Antibody recognition of a bacterial helix-turn-helix domain protein

The surface covered by this antibody Fv lay across short helices and connecting loops of a bacterial helix-turn-helix domain protein. It was a polar patch, with lysine and arginine side chains close beside glutamates.

Target sequence: MLNEALRLMRVFHDMKQKELAEKLGISKSHLSEIESGKKVPTLALLNRYSEVFGIPVSSIMFFSENLNSGVKIEKARTFVSSKILALMKFIAERSGHTHAE

Starting antibody: VH: QVQLVQSGAEVKKPGASVKVSCKAFGYTFINHQIHWVRQAPGQGLEWVGWISIGSDFTRYAQKFQGRVTMTRDTSISTAYMELSRLRSDDTAVYYCARDGPGDLDPLDSWGQGTMVTVSS VL: DIQMTQSPSSVSASVGDRVTIACQASQYISNHLNWYQQRPGKAPQLLIYAASNLHSGVPSRFSGSGSGTDFTLTINSLQPEDFATYYCQQDDKIPLTFGGGTKLEIK

Predicted complex (target, then binder):
């Protein structure tokens, strides 16, 4: 689910909702509704996520799709902490976008 | 026990700068944020700004933009607030405060306050 | 900026009384509302966070309620140590903003 992927991206960067909300230019209430699934982010907002984290929107959507493919969160959390960063960097490099990571 | 210990009182002339320190004890400094809040004598509370200790990200209230700088030194668990071009209406007690853990952000621990007096 | 309007600005009450303090936000802030107590000459102390949650060590005679824009702090059976100034504060959007304060005085 996209909301869970976005929340995990924030949590893995040790970022509080208040800090991310400020970087995205939205309220903490709005961010909380996105992360709970009560609101769907606009493409414009997804582009701001991409800018904040240095991860293309396509890679965010890839993470979202694979998060829900039957992988247990406990096992994926260990696996995701190192491999998701490497995978996202690998995807960013192949798409022609260069970001710090 | 969580504790924030601030530097001592300051007396300054208009146009000078002041730098207040806030040393943190009893928790992992980089896991929390530090806010600065001031209170003029007999007045209410006014938020000055915030620093994310882990990321060094800062935001200031608009009225202080261009005059305030918030920094930290993680090696000694200390946050700083520097206010420049002081004027008499900057006379206040300046508090540092820590935000709470998780996604709820109350100011759950406060320093003792630092009186800054600006007078000719 | 989100304006926080607090009422009353002061109240006189006796030990044992019930006191209610109101706080209104100029826009929707969900439950992102905190209450602080400040005794004379002391730093503020957190009482209630997220509108209704008591901070650790706060007596159960304190309670908070509300959501959206209208919030209430209630003190049941006032004690001598409760005579202080009370502030609401929103943490939904930067800049963080405080209500003007409510001074609770002994009658």
């Amino acid at each position: 689910m996209l909301n869970e992927a976005l929340r995990l991206m924030r949590v893995f960067h040790d970022m509080k909702q208040k800090e991310l909300a400020e970087k995205l230019g939205i309220s903490k209430s709005h961010l909380s509704e996105i992360e709970s699934g009560k609101k769907v982010p606009t493409l414009a907002l997804l582009n701001r996520y991409s800018e904040v984290f240095g991860i293309p929107v396509s890679s965010i959507m890839f993470f979202s799709e694979n998060l829900n493919s039957g992988v247990k969160i406990e096992k994926a959390r260990t696996f995701v902490s190192s491999k998701i960063l490497a995978l996202m960097k690998f995807i960013a490099e192949r798409s022609g976008h260069t970001h710090a990571e | 026990q969580v504790q924030l210990v601030q530097s001592g009182a300051e007396v300054k002339k208009p146009g000078a700068s002041v730098k207040v320190s806030c040393k943190a004890f009893g928790y992992t400094f980089i896991n929390h944020q530090i806010h600065w809040v001031r209170q003029a004598p007999g007045q209410g509370l006014e938020w000055v700004g915030w620093i994310s200790i882990g990321s060094d990200f800062t935001r200031y209230a608009q009225k202080f933009q261009g005059r305030v700088t918030m920094t930290r030194d993680t090696s000694i668990s200390t946050a700083y607030m520097e206010l420049s071009r002081l004027r008499s209406d900057d006379t206040a007690v300046y508090y540092c405060a820590r935000d709470g853990p998780g996604d709820l952000d109350p100011l759950d621990s406060w320093g003792q306050g630092t009186m800054v007096t600006v007078s000719s | 900026d989100i304006q926080m309007t607090q009422s009353p600005s002061s109240v006189s009450a006796s030990v044992g009384d019930r006191v209610t303090i109101a706080c209104q936000a100029s826009q929707y802030i969900s439950n992102h509302l905190n209450w602080y107590q400040q005794r004379p000459g002391k730093a503020p102390q957190l009482l209630i966070y997220a509108a209704s949650n008591l901070h650790s060590g706060v007596p159960s005679r304190f309670s908070g309620s509300g959501s959206g824009t209208d919030f209430t702090l209630t003190i049941n059976s006032l004690q001598p140590e409760d005579f202080a100034t009370y502030y609401c504060q929103q943490d939904d959007k930067i800049p963080l903003t405080f209500g003007g304060g409510t001074k609770l005085e002994i009658k």

Numbering is sequential along each chain and follows no antibody scheme. Antibody residues are marked heavy or light, and all others belong to the target. At the start, heavy CDR3 met R10, K16, Q17, K18 and K28, heavy CDR2 lay against K18, E19, E22 and K23, and the light chain reached E22, K28 and S29. All structures and outcomes here were computed from models of the interface, not measured. Each mutant was made from the best design so far, the incumbent, and compared with it.

1. Light D91W replaced a CDR3 aspartate that held K28 through a salt bridge and a backbone hydrogen bond. Predicted binding strength for this mutant was far lower than for the incumbent. No reliable structure of the complex emerged, but tryptophan would have removed the charge facing the lysine and probably crowded it as well.

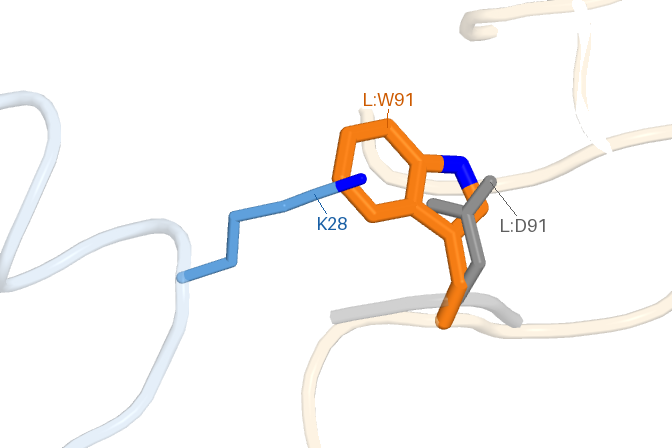
Light D91W near K28, overlaid on the incumbent's pose, with the old side chain gray, the new one orange and the target blue. Each close-up shows one of several predicted models, with close polar atoms joined by dashes; only those that persist from model to model count as bonds in the text.

2. Heavy S52R was combined with light D92T. The serine, in CDR2, had hydrogen-bonded to E19, while the aspartate, in CDR3, had bonded backbone to backbone with K28 and to both the side chain and backbone of S29. With these changes in place, the antibody was predicted to underperform the incumbent by a wide margin. Its contacts were uncertain, and either the bulk of arginine or the shorter reach of threonine could have been responsible.

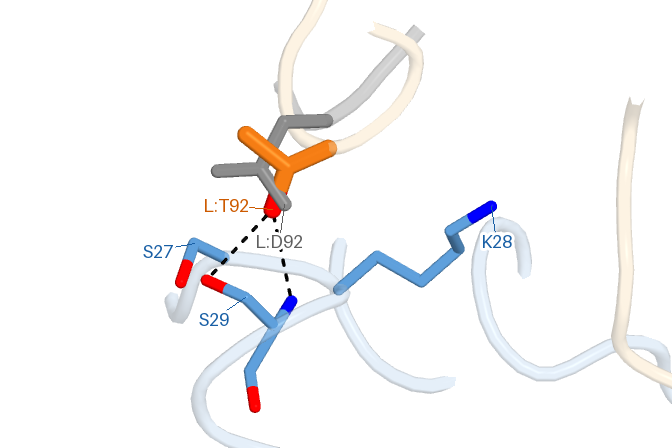
Light D92T beside S27, K28 and S29.

3. Heavy F57Y and heavy R59N altered CDR2, where the phenylalanine had rested against E19, E22 and K23 and the arginine had formed a salt bridge with E22. Where both changes were made, modelled affinity slipped. The mutant could not be placed with confidence. Loss of the charge pair was a plausible cause, although the added tyrosine hydroxyl may also have contributed.

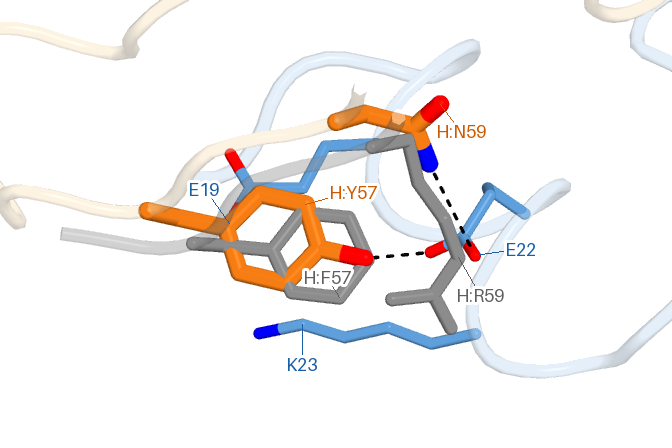
Heavy F57Y and heavy R59N with E19, E22 and K23.

4. Heavy S52N changed the serine bonded to E19, and light I29N changed a CDR1 isoleucine that only grazed S29. According to the model, the pair likely diminished binding. The new geometry was unresolved. Asparagine may have been too long for the serine's hydrogen bond, or the light loop may have needed the hydrophobic isoleucine to hold its shape.

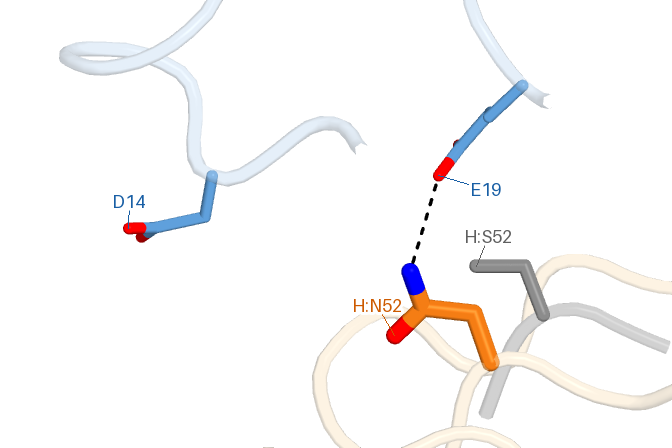
Heavy S52N near D14 and E19.

5. Heavy S52R, at the serine facing E19, was paired with heavy D105K, at a CDR3 aspartate that bridged K16 and K28 and lay against K18. Computed binding strength was far below the incumbent's. No dependable pose was obtained. A positive charge between target lysines would be expected to turn attraction into repulsion, though its effect could not be separated from the arginine's.

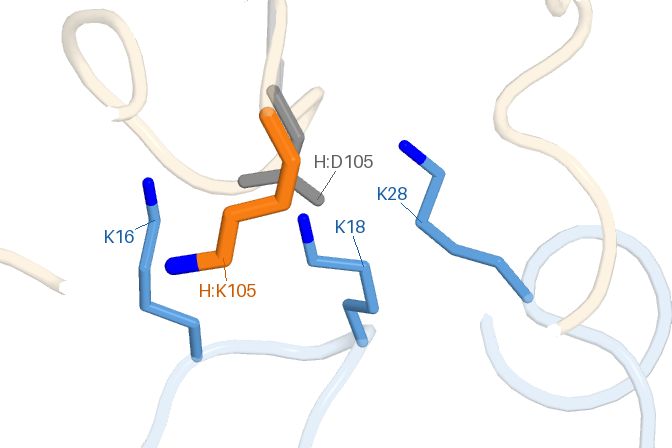
Heavy D105K, overlaid on the incumbent's pose, among K16, K18 and K28.

6. Heavy S52N was joined by heavy P101R. The serine had bonded to E19, and the CDR3 proline had only brushed K16. With this pair in place, the antibody appeared in the model to underperform the incumbent. Its placement was doubtful, but arginine could have loosened the loop and brought like charge near K16. Every mutant at heavy S52 carried another change, so a need for serine was suggested but not isolated.

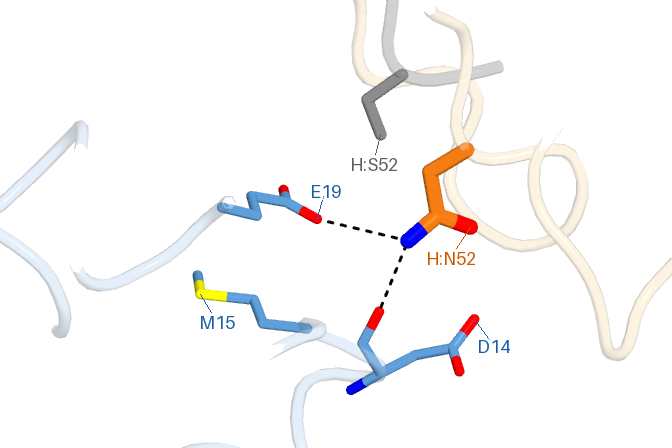
Heavy S52N with D14, M15 and E19.

7. Light D91G removed the side chain that formed a salt bridge with K28. Where this change was made, predicted affinity fell. No contacts could be assigned reliably. Since glycine adds no bulk, crowding alone could not account for both mutants at this position, and the lost carboxylate was the likeliest common cause.

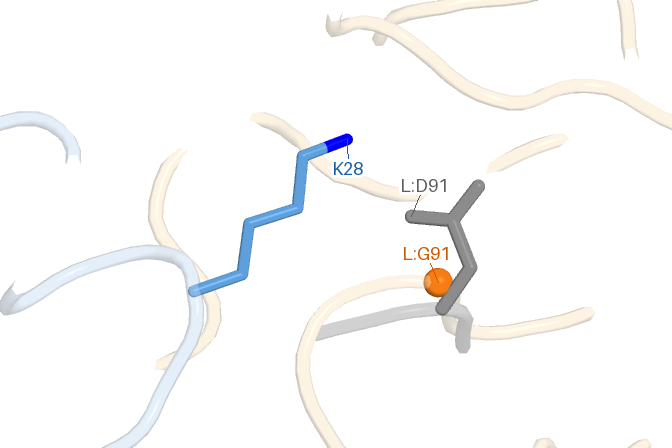
Light D91G beside K28.

8. Heavy R59H replaced the arginine that lay against E22 and paired with its charge. The model indicated that this change likely weakened binding. It offered no trustworthy arrangement of the complex, but histidine is shorter and mostly uncharged at neutral pH, and probably could not sustain the salt bridge.

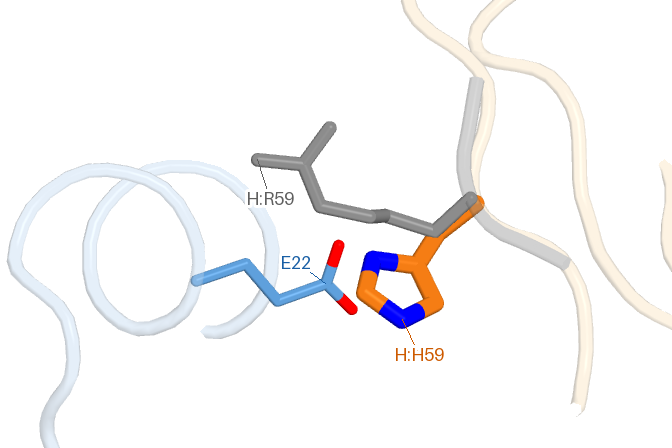
Heavy R59H beside E22.

9. Heavy D99Y exchanged a CDR3 aspartate, salt-bridged to K16, for tyrosine. Binding strength for this mutant was computed to be lower than for the incumbent. The position of the ring remained uncertain. A large neutral side chain presumably suited this lysine-rich region less well than a compact acid did.

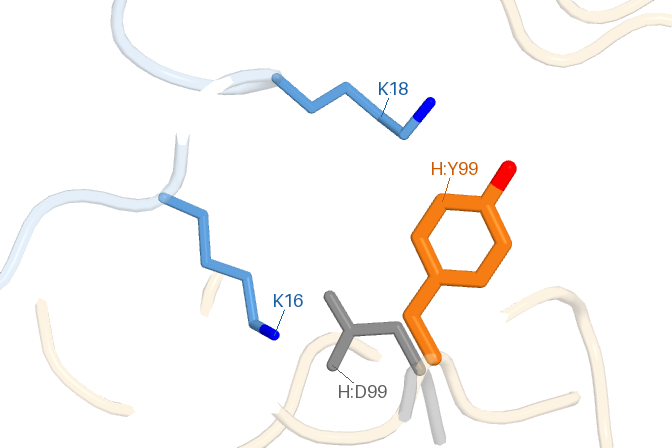
Heavy D99Y with K16 and K18.

10. Heavy D103S shortened the CDR3 residue that formed a salt bridge with R10 and rested on Q17. With serine in place, the antibody was expected to bind less well than the incumbent. The model settled on no clear pose. Serine can still form hydrogen bonds, so the result pointed to a need for the aspartate's charge or reach.

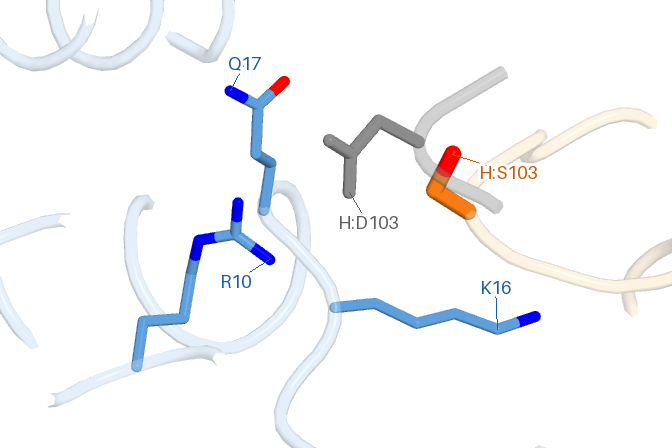
Heavy D103S near R10, K16 and Q17.

11. Heavy Q33D and heavy S55K changed a CDR1 glutamine that touched K16 and a CDR2 serine that hydrogen-bonded to E19. Where both were made, predicted affinity climbed, and this mutant became the incumbent. Heavy D33 formed a salt bridge with K18, while heavy K55 lay against E19, paired with its charge and hydrogen-bonded to the backbone of D14. Elsewhere, light Y28 gained contact with S29 and heavy F57 lost contact with E22. Better charge matching probably explained the gain, though neither change could be credited alone.

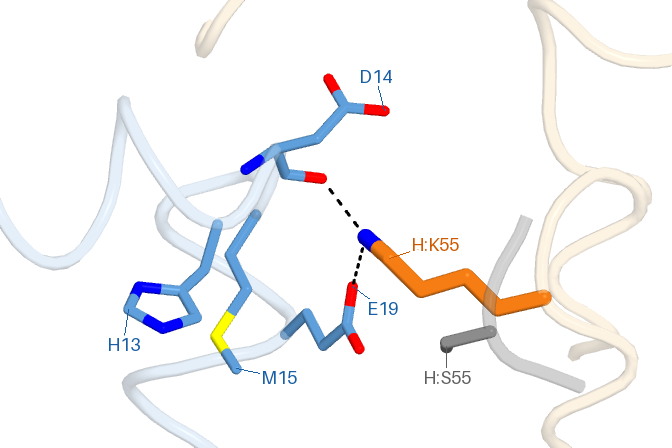
Heavy S55K with H13, D14, M15 and E19.

12. Light S30M lengthened a CDR1 residue that had scarcely reached S29. By the model's account, it likely enhanced binding, and it was carried forward. The methionine lay across S29, S32 and E33. Its long, flexible side chain apparently covered helical surface beyond the reach of serine, without requiring a charged partner.

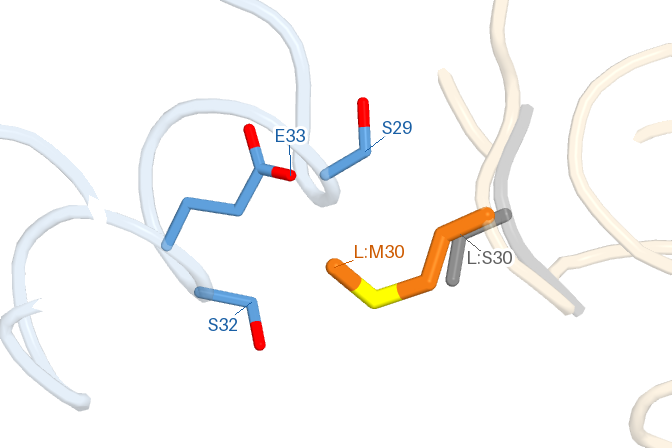
Light S30M with S29, S32 and E33.

13. Heavy D103G and light D92I replaced an aspartate in each CDR3. The heavy residue had paired with R10, touched Q17 and bonded to its backbone, and the light residue had hydrogen-bonded to K28 and S29. Predicted binding strength was far lower than for the incumbent. No credible pose resulted, but the changes probably stripped polar anchors from separate parts of the site at once.

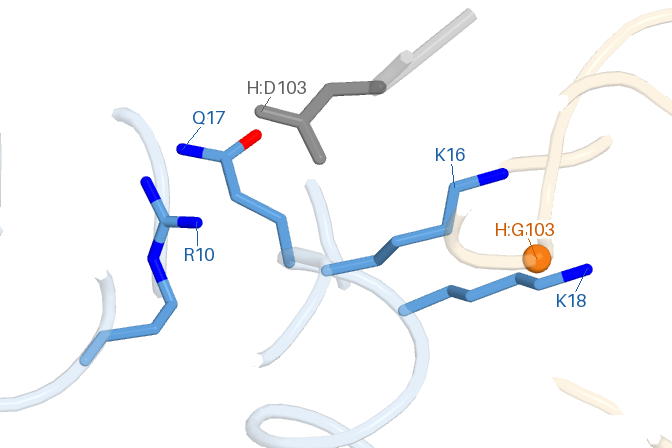
Heavy D103G, overlaid on the incumbent's pose, near R10, K16, Q17 and K18.

14. Light D92L changed only the aspartate that bonded to the K28 backbone and both touched and hydrogen-bonded to S29. With leucine in place, the modelled antibody fell far short of the incumbent. Its contacts could not be read with confidence. Leucine branches like aspartate but its side chain cannot accept hydrogen bonds, which suggested that the polar grip on S29 mattered more than shape.

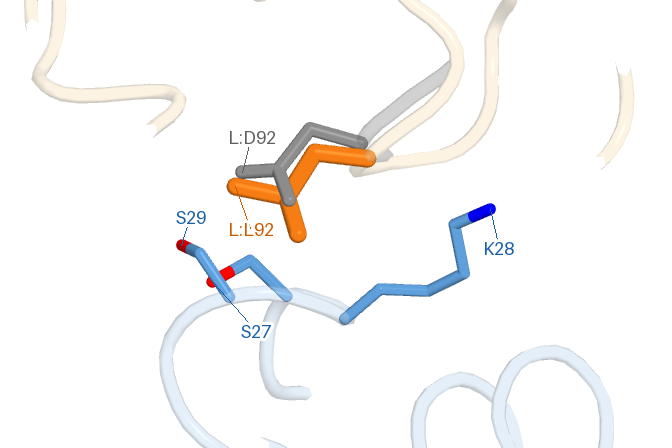
Light D92L, overlaid on the incumbent's pose, beside S27, K28 and S29.

15. Light M30Y and light D92Q replaced the methionine spanning S29, S32 and E33 and the aspartate bonded to K28 and S29. Where these changes were made, computed affinity dropped sharply. The binding geometry was left in doubt. The rigid tyrosine may have fitted poorly, but every mutant lacking light D92 had suffered a large predicted loss, hinting that even a polar amide could not stand in for the short acid.

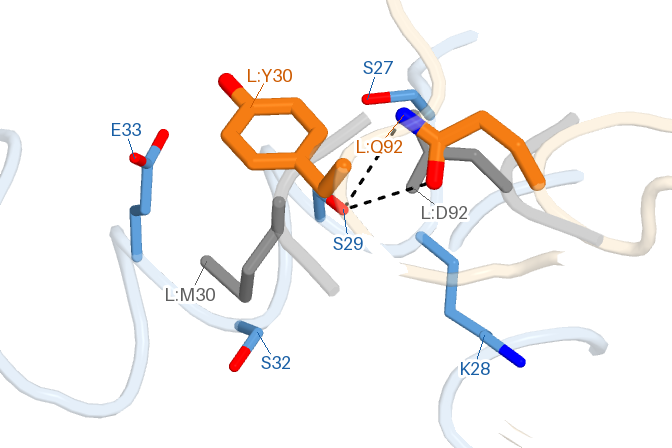
Light M30Y and light D92Q with S27, K28, S29, S32 and E33.

16. Heavy G54R changed a CDR2 glycine with no consistent target contact, and heavy K55S returned the lysine engaging D14 and E19 to serine. According to the model, the pair likely enhanced binding, and the mutant became the incumbent. Heavy R54 only skimmed D14, while heavy S55 regained its hydrogen bond to E19. Heavy D33 now pressed against K18, heavy F57 recovered E22 and heavy D103 gained a backbone hydrogen bond to K28, although light Y28 left S29. The contacts of the changed residues did not readily explain the gain, which may have come from resettling across the interface.

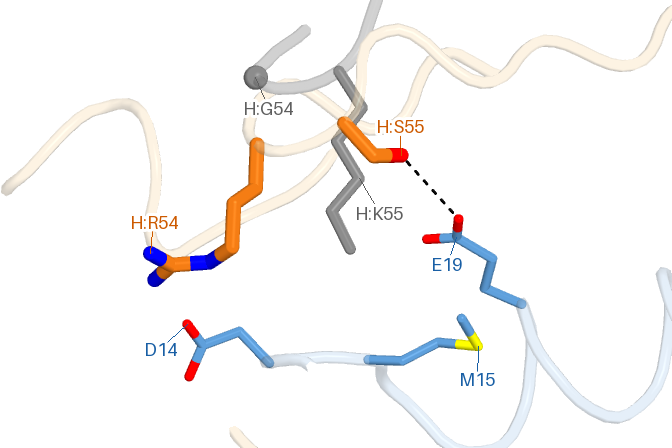
Heavy K55S and heavy G54R near D14, M15 and E19.

17. Heavy W50E replaced the CDR2 tryptophan that lay against K18, E19 and E22. Binding strength for this mutant was predicted to be far lower than for the incumbent. The glutamate formed a salt bridge with K18, as did heavy D105, and light Y28 touched S29 again. However, heavy D33 lost its packing against K18 and sat near the like charge of E19, heavy S55 lost its bond to E19, and light M30 left E33. The new salt bridges apparently could not repay the loss of a broad aromatic surface and the crowding of acids.

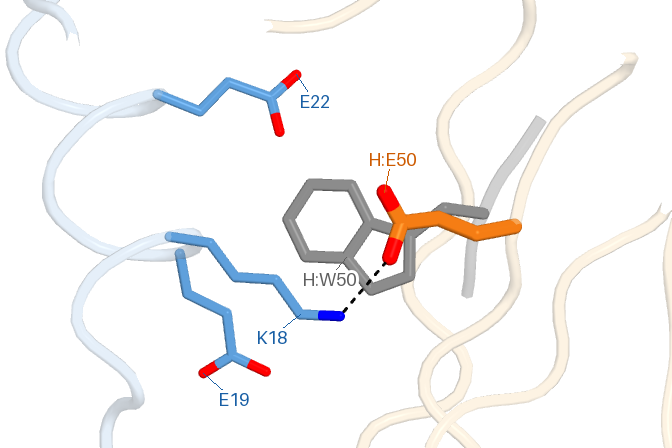
Heavy W50E with K18, E19 and E22.

The best design overall was mutant 16, which differed from the start by heavy Q33D, heavy G54R and light S30M. It was predicted to bind far better than the starting antibody, and its interface was modelled with moderate confidence.

Final antibody: VH: QVQLVQSGAEVKKPGASVKVSCKAFGYTFINHDIHWVRQAPGQGLEWVGWISIRSDFTRYAQKFQGRVTMTRDTSISTAYMELSRLRSDDTAVYYCARDGPGDLDPLDSWGQGTMVTVSS VL: DIQMTQSPSSVSASVGDRVTIACQASQYIMNHLNWYQQRPGKAPQLLIYAASNLHSGVPSRFSGSGSGTDFTLTINSLQPEDFATYYCQQDDKIPLTFGGGTKLEIK

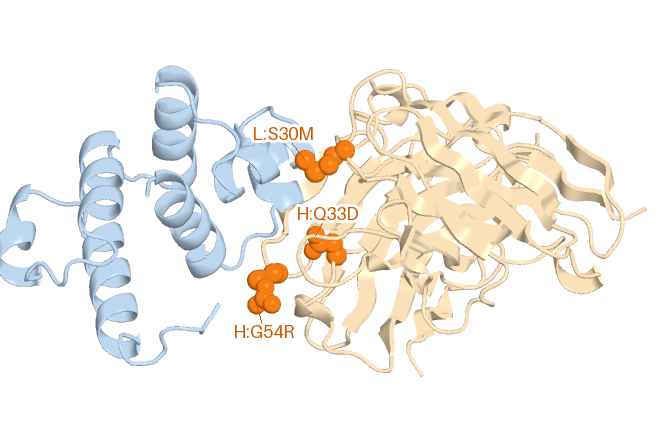
The whole final complex, with the target pale blue, the antibody pale orange and the side chains that differ from the start as orange spheres.

Taken together, the predictions favored short acids facing the target's basic residues: heavy D99 and heavy D105 around K16, K18 and K28, heavy D103 at R10, and light D91 at K28. They strongly favored keeping light D92 for its hydrogen bonds to S29, and the aromatic face of heavy W50 across K18, E19 and E22. The target's glutamates were best served by a long cation, heavy R59, at E22 and, less certainly, by the small hydroxyl side chains of heavy S52 and heavy S55 at E19.

Beyond that core, the predictions favored a flexible hydrophobic side chain at light position 30. An acid at heavy position 33 and a basic residue at heavy position 54 or 55 also featured in the better designs, though each was introduced only in combination. The predictions argued against removing or reversing the anchoring charges, putting hydrophobic bulk in place of the aspartates, and trading broad packing for another salt bridge.